Editing a minibinder against a bacterial Ig-like domain-containing protein

The target was a bacterial Ig-like domain-containing protein from unclassified Gemmatimonadota.

Target sequence: MRLQSLWLVACLAATAGCPEGARIVRAGADTGGGSSAGGPATRLAFIVTPSTASAGVTIDPAVQVAAQDSAGVTDTVFTGTVTIGLGSHPDGATLTGTLTVTAVRGVATFSDLRIDRAGSGYTFTASAISLIGATSTSFTVQ

Starting binder sequence: DNIFREAIDYWSIRLKDYPELMEERYEFMKKKFEEYYKKNGNKEEYLEAKASLYKMLKEYKESQ

A model of the two together, with the target as the first chain:
């Protein structure tokens, strides 16, 4: 009765190179499509992060974190609480804004974040109690 | 609201369609609840959450 875990290695896109457009989101990802809806989310993933930001300026576009299954498909049923913080950062840097939000259709959106100090090597971390947390790629605050 | 309750509610919904994952997710959530408790320290909420999690597993097994 247990249909097995088919190990379809969703990492095909990873071997083909960079995660261009479609890789962070799998086929049919942002549609919430039933047939492509994967199983329950197991982890968070940053799907929108800045490449650069400006000190004291609200980060735009809003940072987005998705709840994804092992295949990278966003679980649109997830509406849990997601908390963002700084990972790597210069001493004395402070992240402000609304740091804890509720996911909507599997995506947590942080639209009012600010960092008060310029520097390089910044990362965000995201956590949710029911999921494996994530760390973003690095970015620079000017 | 109680963040442990949010987690239990999510999994109660999702595991209805994925009953074969119940025991694995029970162990996963037990570990996540413990990690959160160690970081945040609210023992009463944690103990209630563990009891609720176990009740979810027990009720599921009785329905099989």
């Amino acid at each position: 009765m247990r249909l097995q875990s088919l190990w379809l290695v969703a990492c095909l896109a990873a071997t083909a190179g960079c995660p261009e457009g479609a890789r962070i989101v799998r086929a049919g990802a942002d549609t919430g499509g039933g047939s492509s809806a994967g199983g329950p989310a197991t982890r968070l993933a940053f799907i929108v992060t800045p490449s650069t930001a400006s000190a004291g300026v609200t980060i735009d576009p809003a940072v987005q974190v998705a709840a994804q299954d092992s295949a990278g498909v966003t679980d649109t049923v997830f509406t849990g609480t997601v908390t963002i913080g700084l990972g790597s950062h210069p001493d004395g840097a402070t992240l402000t804004g609304t740091l804890t939000v509720t996911a909507v259709r599997g995506v947590a959106t942080f639209s009012d974040l600010r960092i008060d100090r310029a520097g390089s090597g910044y990362t965000f971390t995201a956590s949710a109690i029911s999921l494996i947390g994530a760390t973003s790629t690095s970015f620079t605050v000017q | 609201d109680n963040i442990f309750r949010e987690a239990i509610d999510y999994w109660s919904i999702r595991l209805k369609d994925y009953p074969e994952l119940m025991e694995e997710r029970y162990e996963f959530m037990k570990k996540k609840f413990e990690e959160y408790y160690k970081k945040n320290g609210n023992k009463e909420e944690y103990l209630e959450a563990k009891a609720s999690l176990y009740k979810m597993l027990k009720e599921y097994k009785e329905s099989q």

Nothing was measured; all structures and effects on binding were predicted by a model.

Step 1 made K38L+Y54E, in binder helices 2 and 3, where neither residue held a steady contact with the target. With these edits, the binder was expected to bind about as tightly as before. Leu38 and Glu54 also stayed off the interface, which probably explained the result. The starting binder remained the parent sequence.

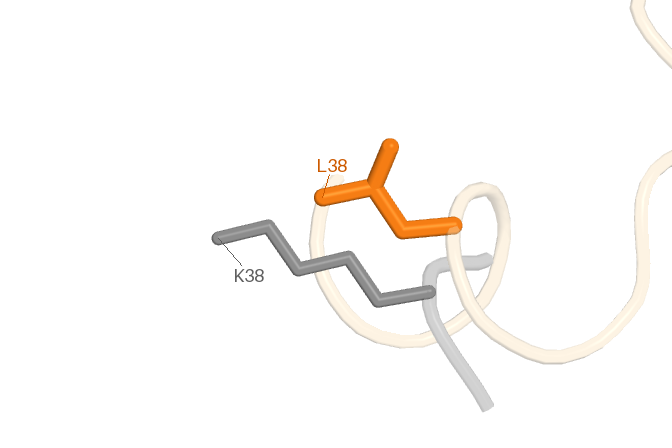
K38L, with the old side chain in gray and the new in orange; target residues, blue in close-ups, were too distant to draw. Here and below, any dashes link polar atoms that lie close in one sampled model; the description keeps to bonds found in a majority of the models.

Step 2 made Y10F in helix 1. Tyr10 had hydrogen-bonded to target Asp75 and the target Ala41 backbone while resting against target Phe78. In the model, the edit was a major setback for binding. The variant could not be placed reliably on the target. Phenylalanine lacks only the hydroxyl, so that group's hydrogen bonds appeared to anchor the complex.

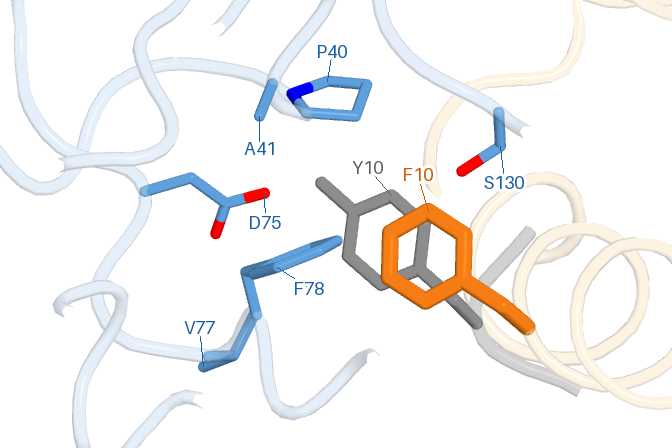
Y10F among target Pro40, Ala41, Asp75, Val77, Phe78 and Ser130.

Step 3 made L21M+M29L in helix 2. Leu21 had lain against target Pro40, and Met29 had no regular partner. Relative to the parent sequence, the pair greatly raised predicted affinity. Met21 kept the proline contact, Leu29 met target Ser130, and binder Trp11 gained a hydrogen bond to that serine. A closer fit around the serine may have helped, though neither edit could be credited alone. Both were carried forward.

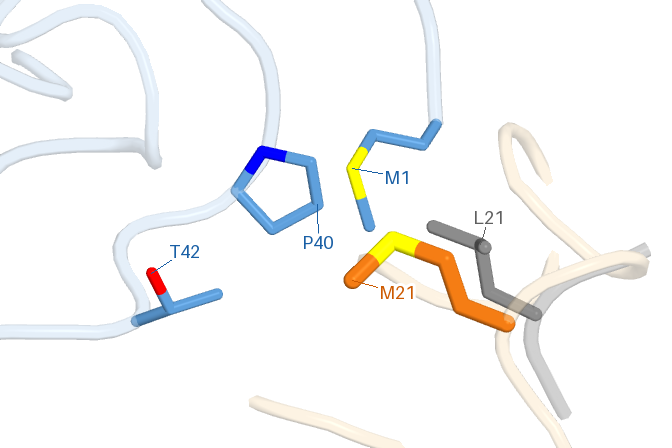
L21M near target Met1, Pro40 and Thr42.

Step 4 made W11L+M21Q. Both old residues had touched target Pro40, and Trp11 had also contacted target Ala41 and hydrogen-bonded to target Ser130. The modelled interaction suffered badly. Leu11 lost steady contact and Gln21 only grazed the proline, although binder Arg25 gained a hydrogen bond to the target Ala41 backbone. Stripping the nonpolar cover from the proline was a likely cause.

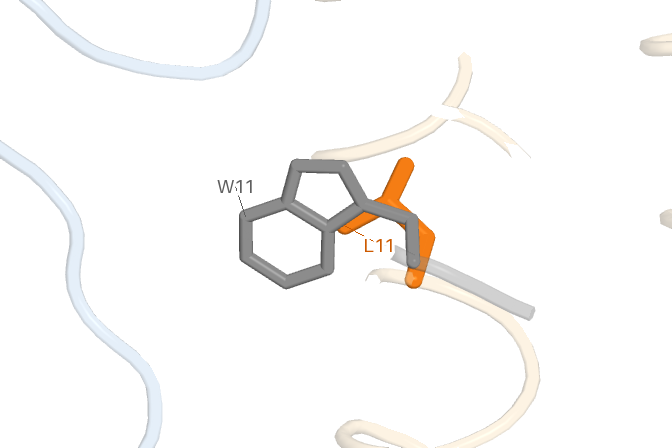
W11L, with the old binder laid onto the new pose and no target residue near enough to draw.

Step 5 made Y10P+K32F. Tyr10 had engaged target Ala41, Asp75 and Phe78, and Lys32 had leaned on target Ile129. With these edits, the binder was expected to bind far less tightly. No dependable complex emerged. Proline removed the tyrosine's hydrogen-bonding group and may have distorted helix 1, while the share due to K32F was unknown.

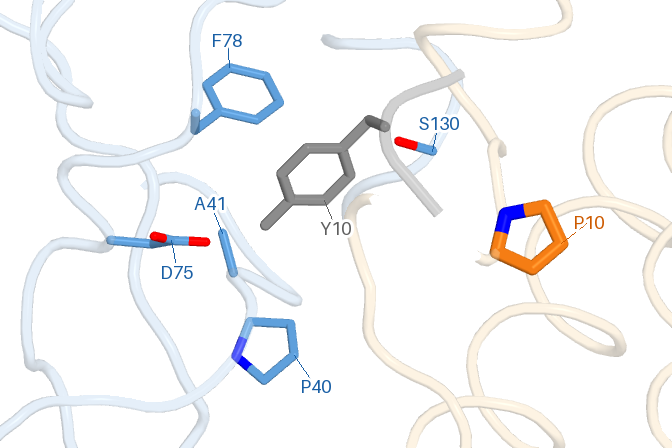
Y10P laid onto the earlier pose, beside target Pro40, Ala41, Asp75, Phe78 and Ser130.

Step 6 made I3P+I13L+Y54E. Ile3 had touched target Ile129, whereas Ile13 and Tyr54 had no lasting contacts. Introduced together, the edits were a predicted improvement for binding. Pro3 still met target Ile129, Leu13 brushed target Val77, Glu54 stayed clear, and binder Glu6 lost contact with target Gly80. Proline is often tolerated at the start of a helix, but the contacts did not explain the gain. All three edits entered the parent sequence.

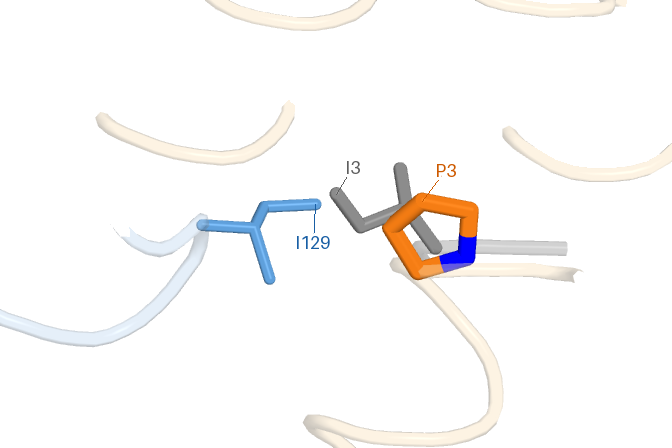
I3P beside target Ile129.

Step 7 made S52D in helix 3, where Ser52 had not engaged the target. Against the parent sequence, the edit sharply lowered computed affinity. Asp52 made no steady contact either, but binder Tyr10 lost target Val77, and Trp11 lost target Ala41 and its hydrogen bond to target Ser130. Binder Ala7 and Trp11 now rested against that serine. Aspartate is a poor helix former and may have disturbed the fold, shifting the interface indirectly.

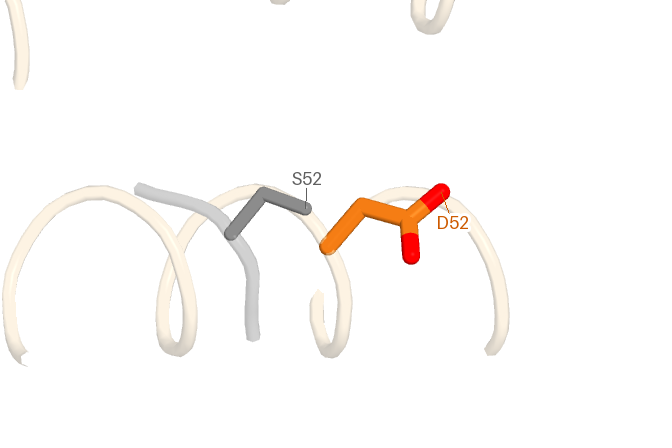
S52D, with no target residue close enough to draw.

Step 8 made Y10V+R14K+K32Q. Tyr10 had contacted target Ala41, Asp75, Val77 and Phe78, and Lys32 target Ile129. Arg14 had formed a salt bridge with target Asp75, hydrogen-bonded to the backbone of target Gly38 and Gly39, and lain along target Pro40 and Val77. The predicted interaction suffered severely, and the binder found no reliable placement. Losing the tyrosine hydroxyl could have sufficed, so the other edits could not be judged.

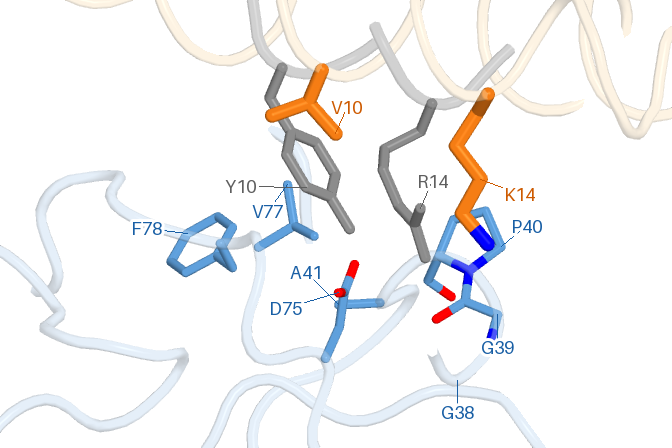
R14K and Y10V laid onto the earlier pose, with target Gly38 to Ala41, Asp75, Val77 and Phe78.

Step 9 made N42M in a binder loop, where Asn42 had no stable target contact. With N42M, the binder was expected to bind more tightly. Met42 also stayed off the target, so the contacts offered no explanation. The edit was carried forward.

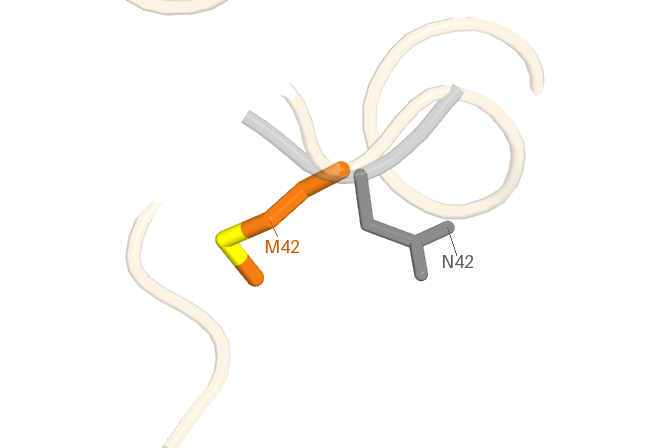
N42M, with no target residue within drawing distance.

Step 10 made R14I in helix 1. Arg14 had paired with target Asp75 and stretched across target Pro40 and Val77. The edit was a large setback for predicted binding. Ile14 kept only the proline contact, binder Glu6 loosened against target Thr81, and binder Tyr18 left target Gly39. The site seemed to need arginine's reach and positive charge, which isoleucine could not supply.

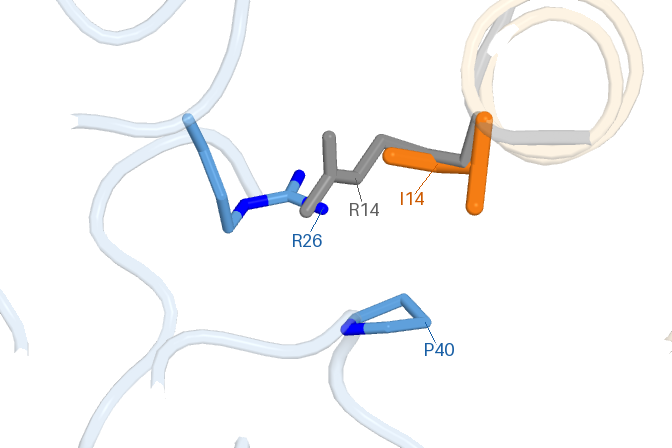
R14I, with the old binder laid onto the new pose, near target Arg26 and Pro40.

Step 11 made F4L+Y18H. Phe4 had touched target Ile129, and Tyr18, in the loop after helix 1, had covered target Gly39 and Pro40. Compared with the parent sequence, the pair greatly lowered modelled affinity. Leu4 kept its partner, but His18 reached only the proline. Binder Pro3 lost target Ile129, and Trp11 lost its hydrogen bond to target Ser130. The smaller side chains may have seated the binder less well.

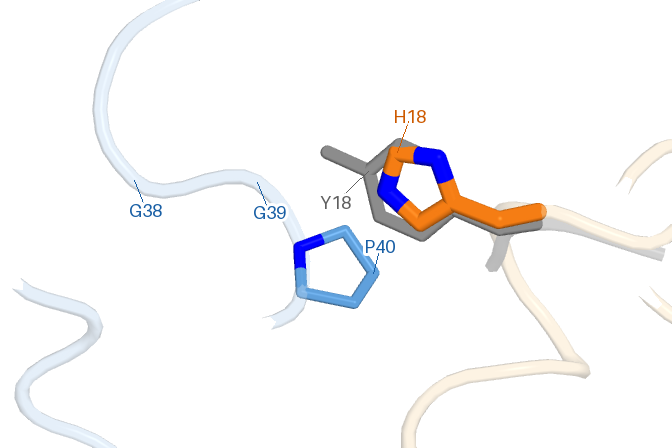
Y18H beside target Gly38, Gly39 and Pro40.

Step 12 made F28E in helix 2, where Phe28 had nestled against target Leu131 and Ile132. The computed interaction suffered heavily. Glu28 held no steady contact, and binder Trp11 lost target Ala41 and its hydrogen bond to target Ser130. A carboxylate was probably a poor match for this hydrophobic patch, where it would shed water without gaining a charged partner.

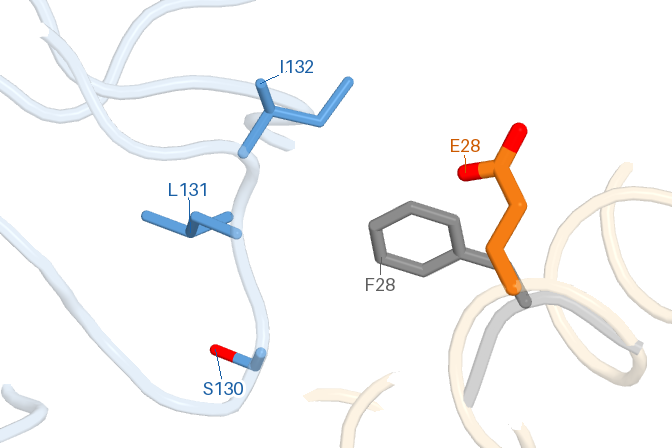
F28E beside target Ser130, Leu131 and Ile132.

Step 13 made Y18I+R25S+F28T. Tyr18 had covered target Gly39 and Pro40, Arg25 had skimmed target Thr42 and Ser130, and Phe28 had met target Leu131 and Ile132. With these edits, the binder was expected to bind much less tightly. Its position on the target became uncertain, plausibly because two target loops lost their aromatic partners at once.

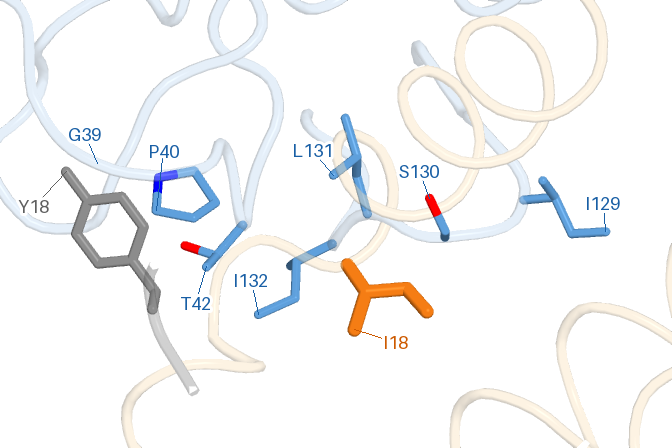
Y18I laid onto the earlier pose, with target Gly39, Pro40, Thr42 and Ile129 to Ile132.

Step 14 made E6R+F28I. Glu6, in helix 1, had hydrogen-bonded to the backbone and side chain of target Thr81, a strand residue, and Phe28 had touched target Leu131 and Ile132. The pair was a severe setback for modelled binding, and no trustworthy arrangement resulted. Arginine cannot accept hydrogen bonds as glutamate does, and isoleucine lacks a broad ring; either difference could have been responsible.

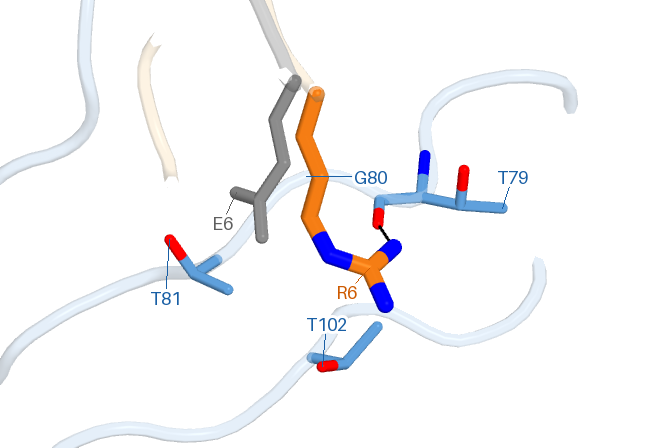
E6R near target Thr79, Gly80, Thr81 and Thr102.

Step 15 made Y10Q. Tyr10 had hydrogen-bonded to target Ala41 and Asp75 and rested on target Val77 and Phe78. With the parent sequence as the baseline, the edit steeply lowered predicted affinity. Gln10 still touched target Phe78 but hydrogen-bonded to target Thr79 instead. Binder Trp11 lost its links to target Ala41 and Ser130, and Phe28 left target Leu131. Hydrogen bonds to a different partner apparently could not replace those positioned by the rigid ring.

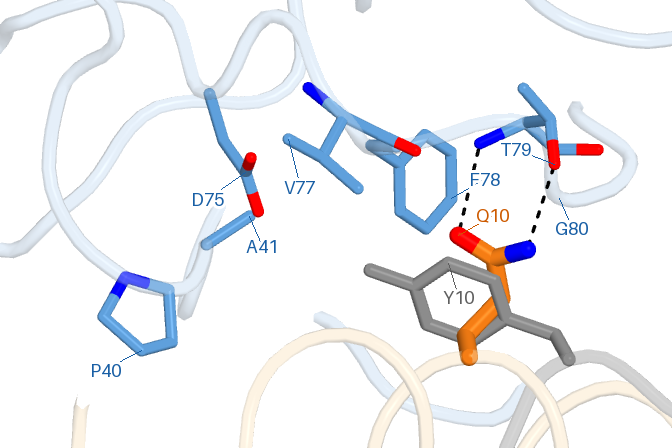
Y10Q among target Pro40, Ala41, Asp75 and Val77 to Gly80.

Step 16 made E6L+K32I+Y36L. Glu6 had hydrogen-bonded to target Thr81, while Lys32 and Tyr36 had flanked target Ile129. The interaction was predicted to suffer greatly. The model settled on no convincing complex. Leucine could not reproduce the glutamate's hydrogen bonds, and the shorter helix 2 side chains may have enclosed the target isoleucine poorly.

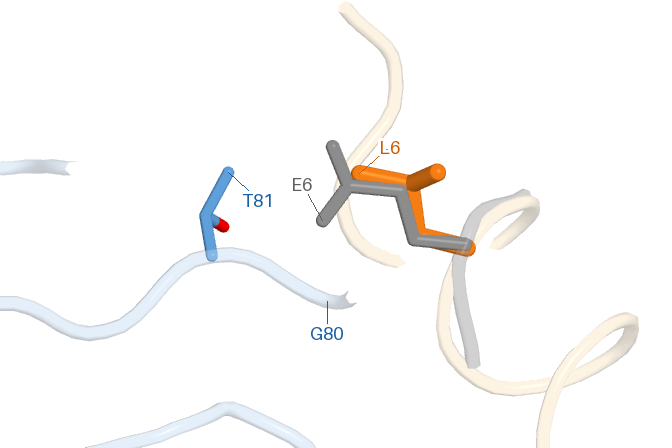
E6L laid onto the earlier pose, beside target Gly80 and Thr81.

Step 17 made R25F+F33M in helix 2. Arg25 had only brushed target Thr42 and Ser130, and Phe33 had pressed against target Ile129. With this pair, the binder was expected to bind far more weakly. No reliable geometry was obtained. A bulky ring beside polar target residues, or the loss of one beside the isoleucine, might have been the cause.

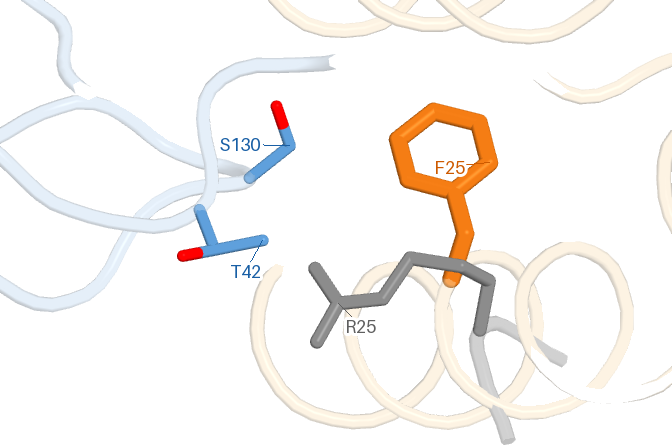
R25F laid onto the earlier pose, near target Thr42 and Ser130.

Step 18 made F4Y+R25L. Phe4 had contacted target Ile129, and Arg25 had lightly touched target Thr42 and Ser130. The edits were a major setback for computed binding and left the binding mode unresolved. The added hydroxyl may have suited a nonpolar site poorly, or Arg25 may have mattered more than its faint contacts suggested.

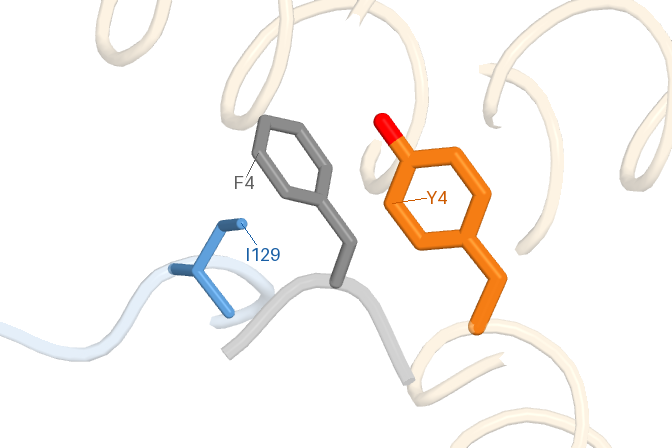
F4Y laid onto the earlier pose, beside target Ile129.

Step 19 made P3M+M21L+L29M. The old residues had touched target Ile129, Pro40 and Ser130, respectively. Relative to the parent sequence, the edits greatly lowered predicted affinity. Met3 reached target Thr81 and Ile129, and Leu21 kept the proline, but Met29 only grazed the serine, which binder Phe28 now met. Reversing step 3 was a plausible cause, although P3M could also have contributed.

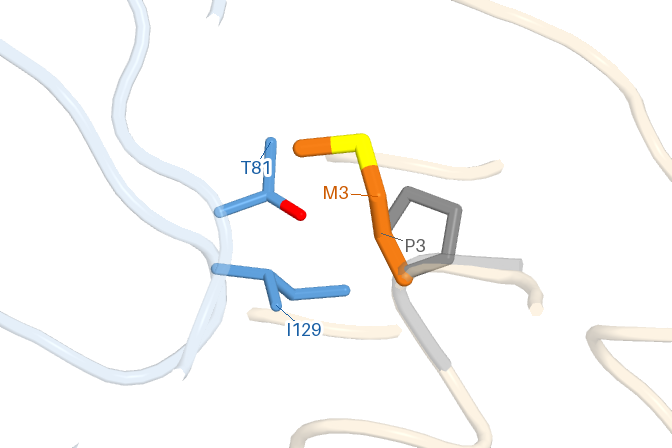
P3M, with the old binder laid onto the new pose, near target Thr81 and Ile129.

The best design was the parent sequence left by step 9, carrying I3P+I13L+L21M+M29L+N42M+Y54E. It was predicted to bind far better than the starting binder, with a confidently modelled interface.

Final binder sequence: DNPFREAIDYWSLRLKDYPEMMEERYEFLKKKFEEYYKKNGMKEEYLEAKASLEKMLKEYKESQ

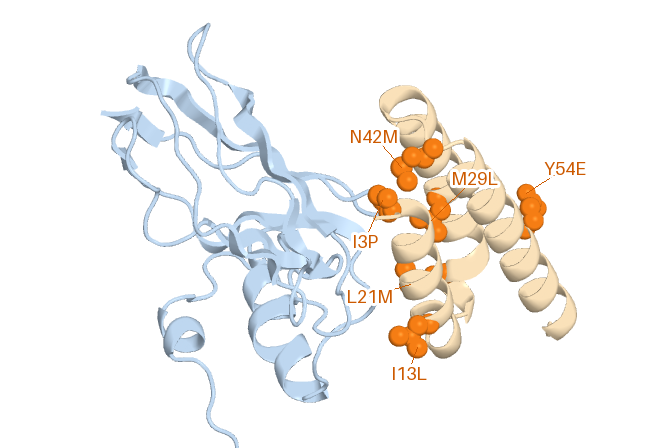
The final complex, with the target in pale blue, the binder in pale orange and side chains changed from the start as orange spheres.

Overall, the predictions favored precise polar anchors on binder helix 1. The clearest were Tyr10, whose hydroxyl reached target Ala41 and Asp75, and Arg14, which paired with the same aspartate. Glu6 supplied hydrogen bonds to target Thr81, though it was only edited alongside other positions.

Around these anchors, the predictions favored large aromatic or nonpolar side chains. Binder Trp11, Tyr18 and Met21 covered target Pro40, and binder Phe28 met target Leu131 and Ile132. Binder Pro3, Phe4, Phe33 and Tyr36, together with Lys32, surrounded target Ile129. Met21 and Leu29 were favored as a pair, with Leu29 and Trp11 engaging target Ser130.

The model disfavored replacing Tyr10 even with phenylalanine, trading Arg14 for isoleucine, placing an acidic residue at binder position 28 or 52, and combinations that shrank the interface aromatics or removed Arg25. Binder positions 42 and 52 changed predicted binding without any steady target contact, so residues outside the interface could not be assumed neutral.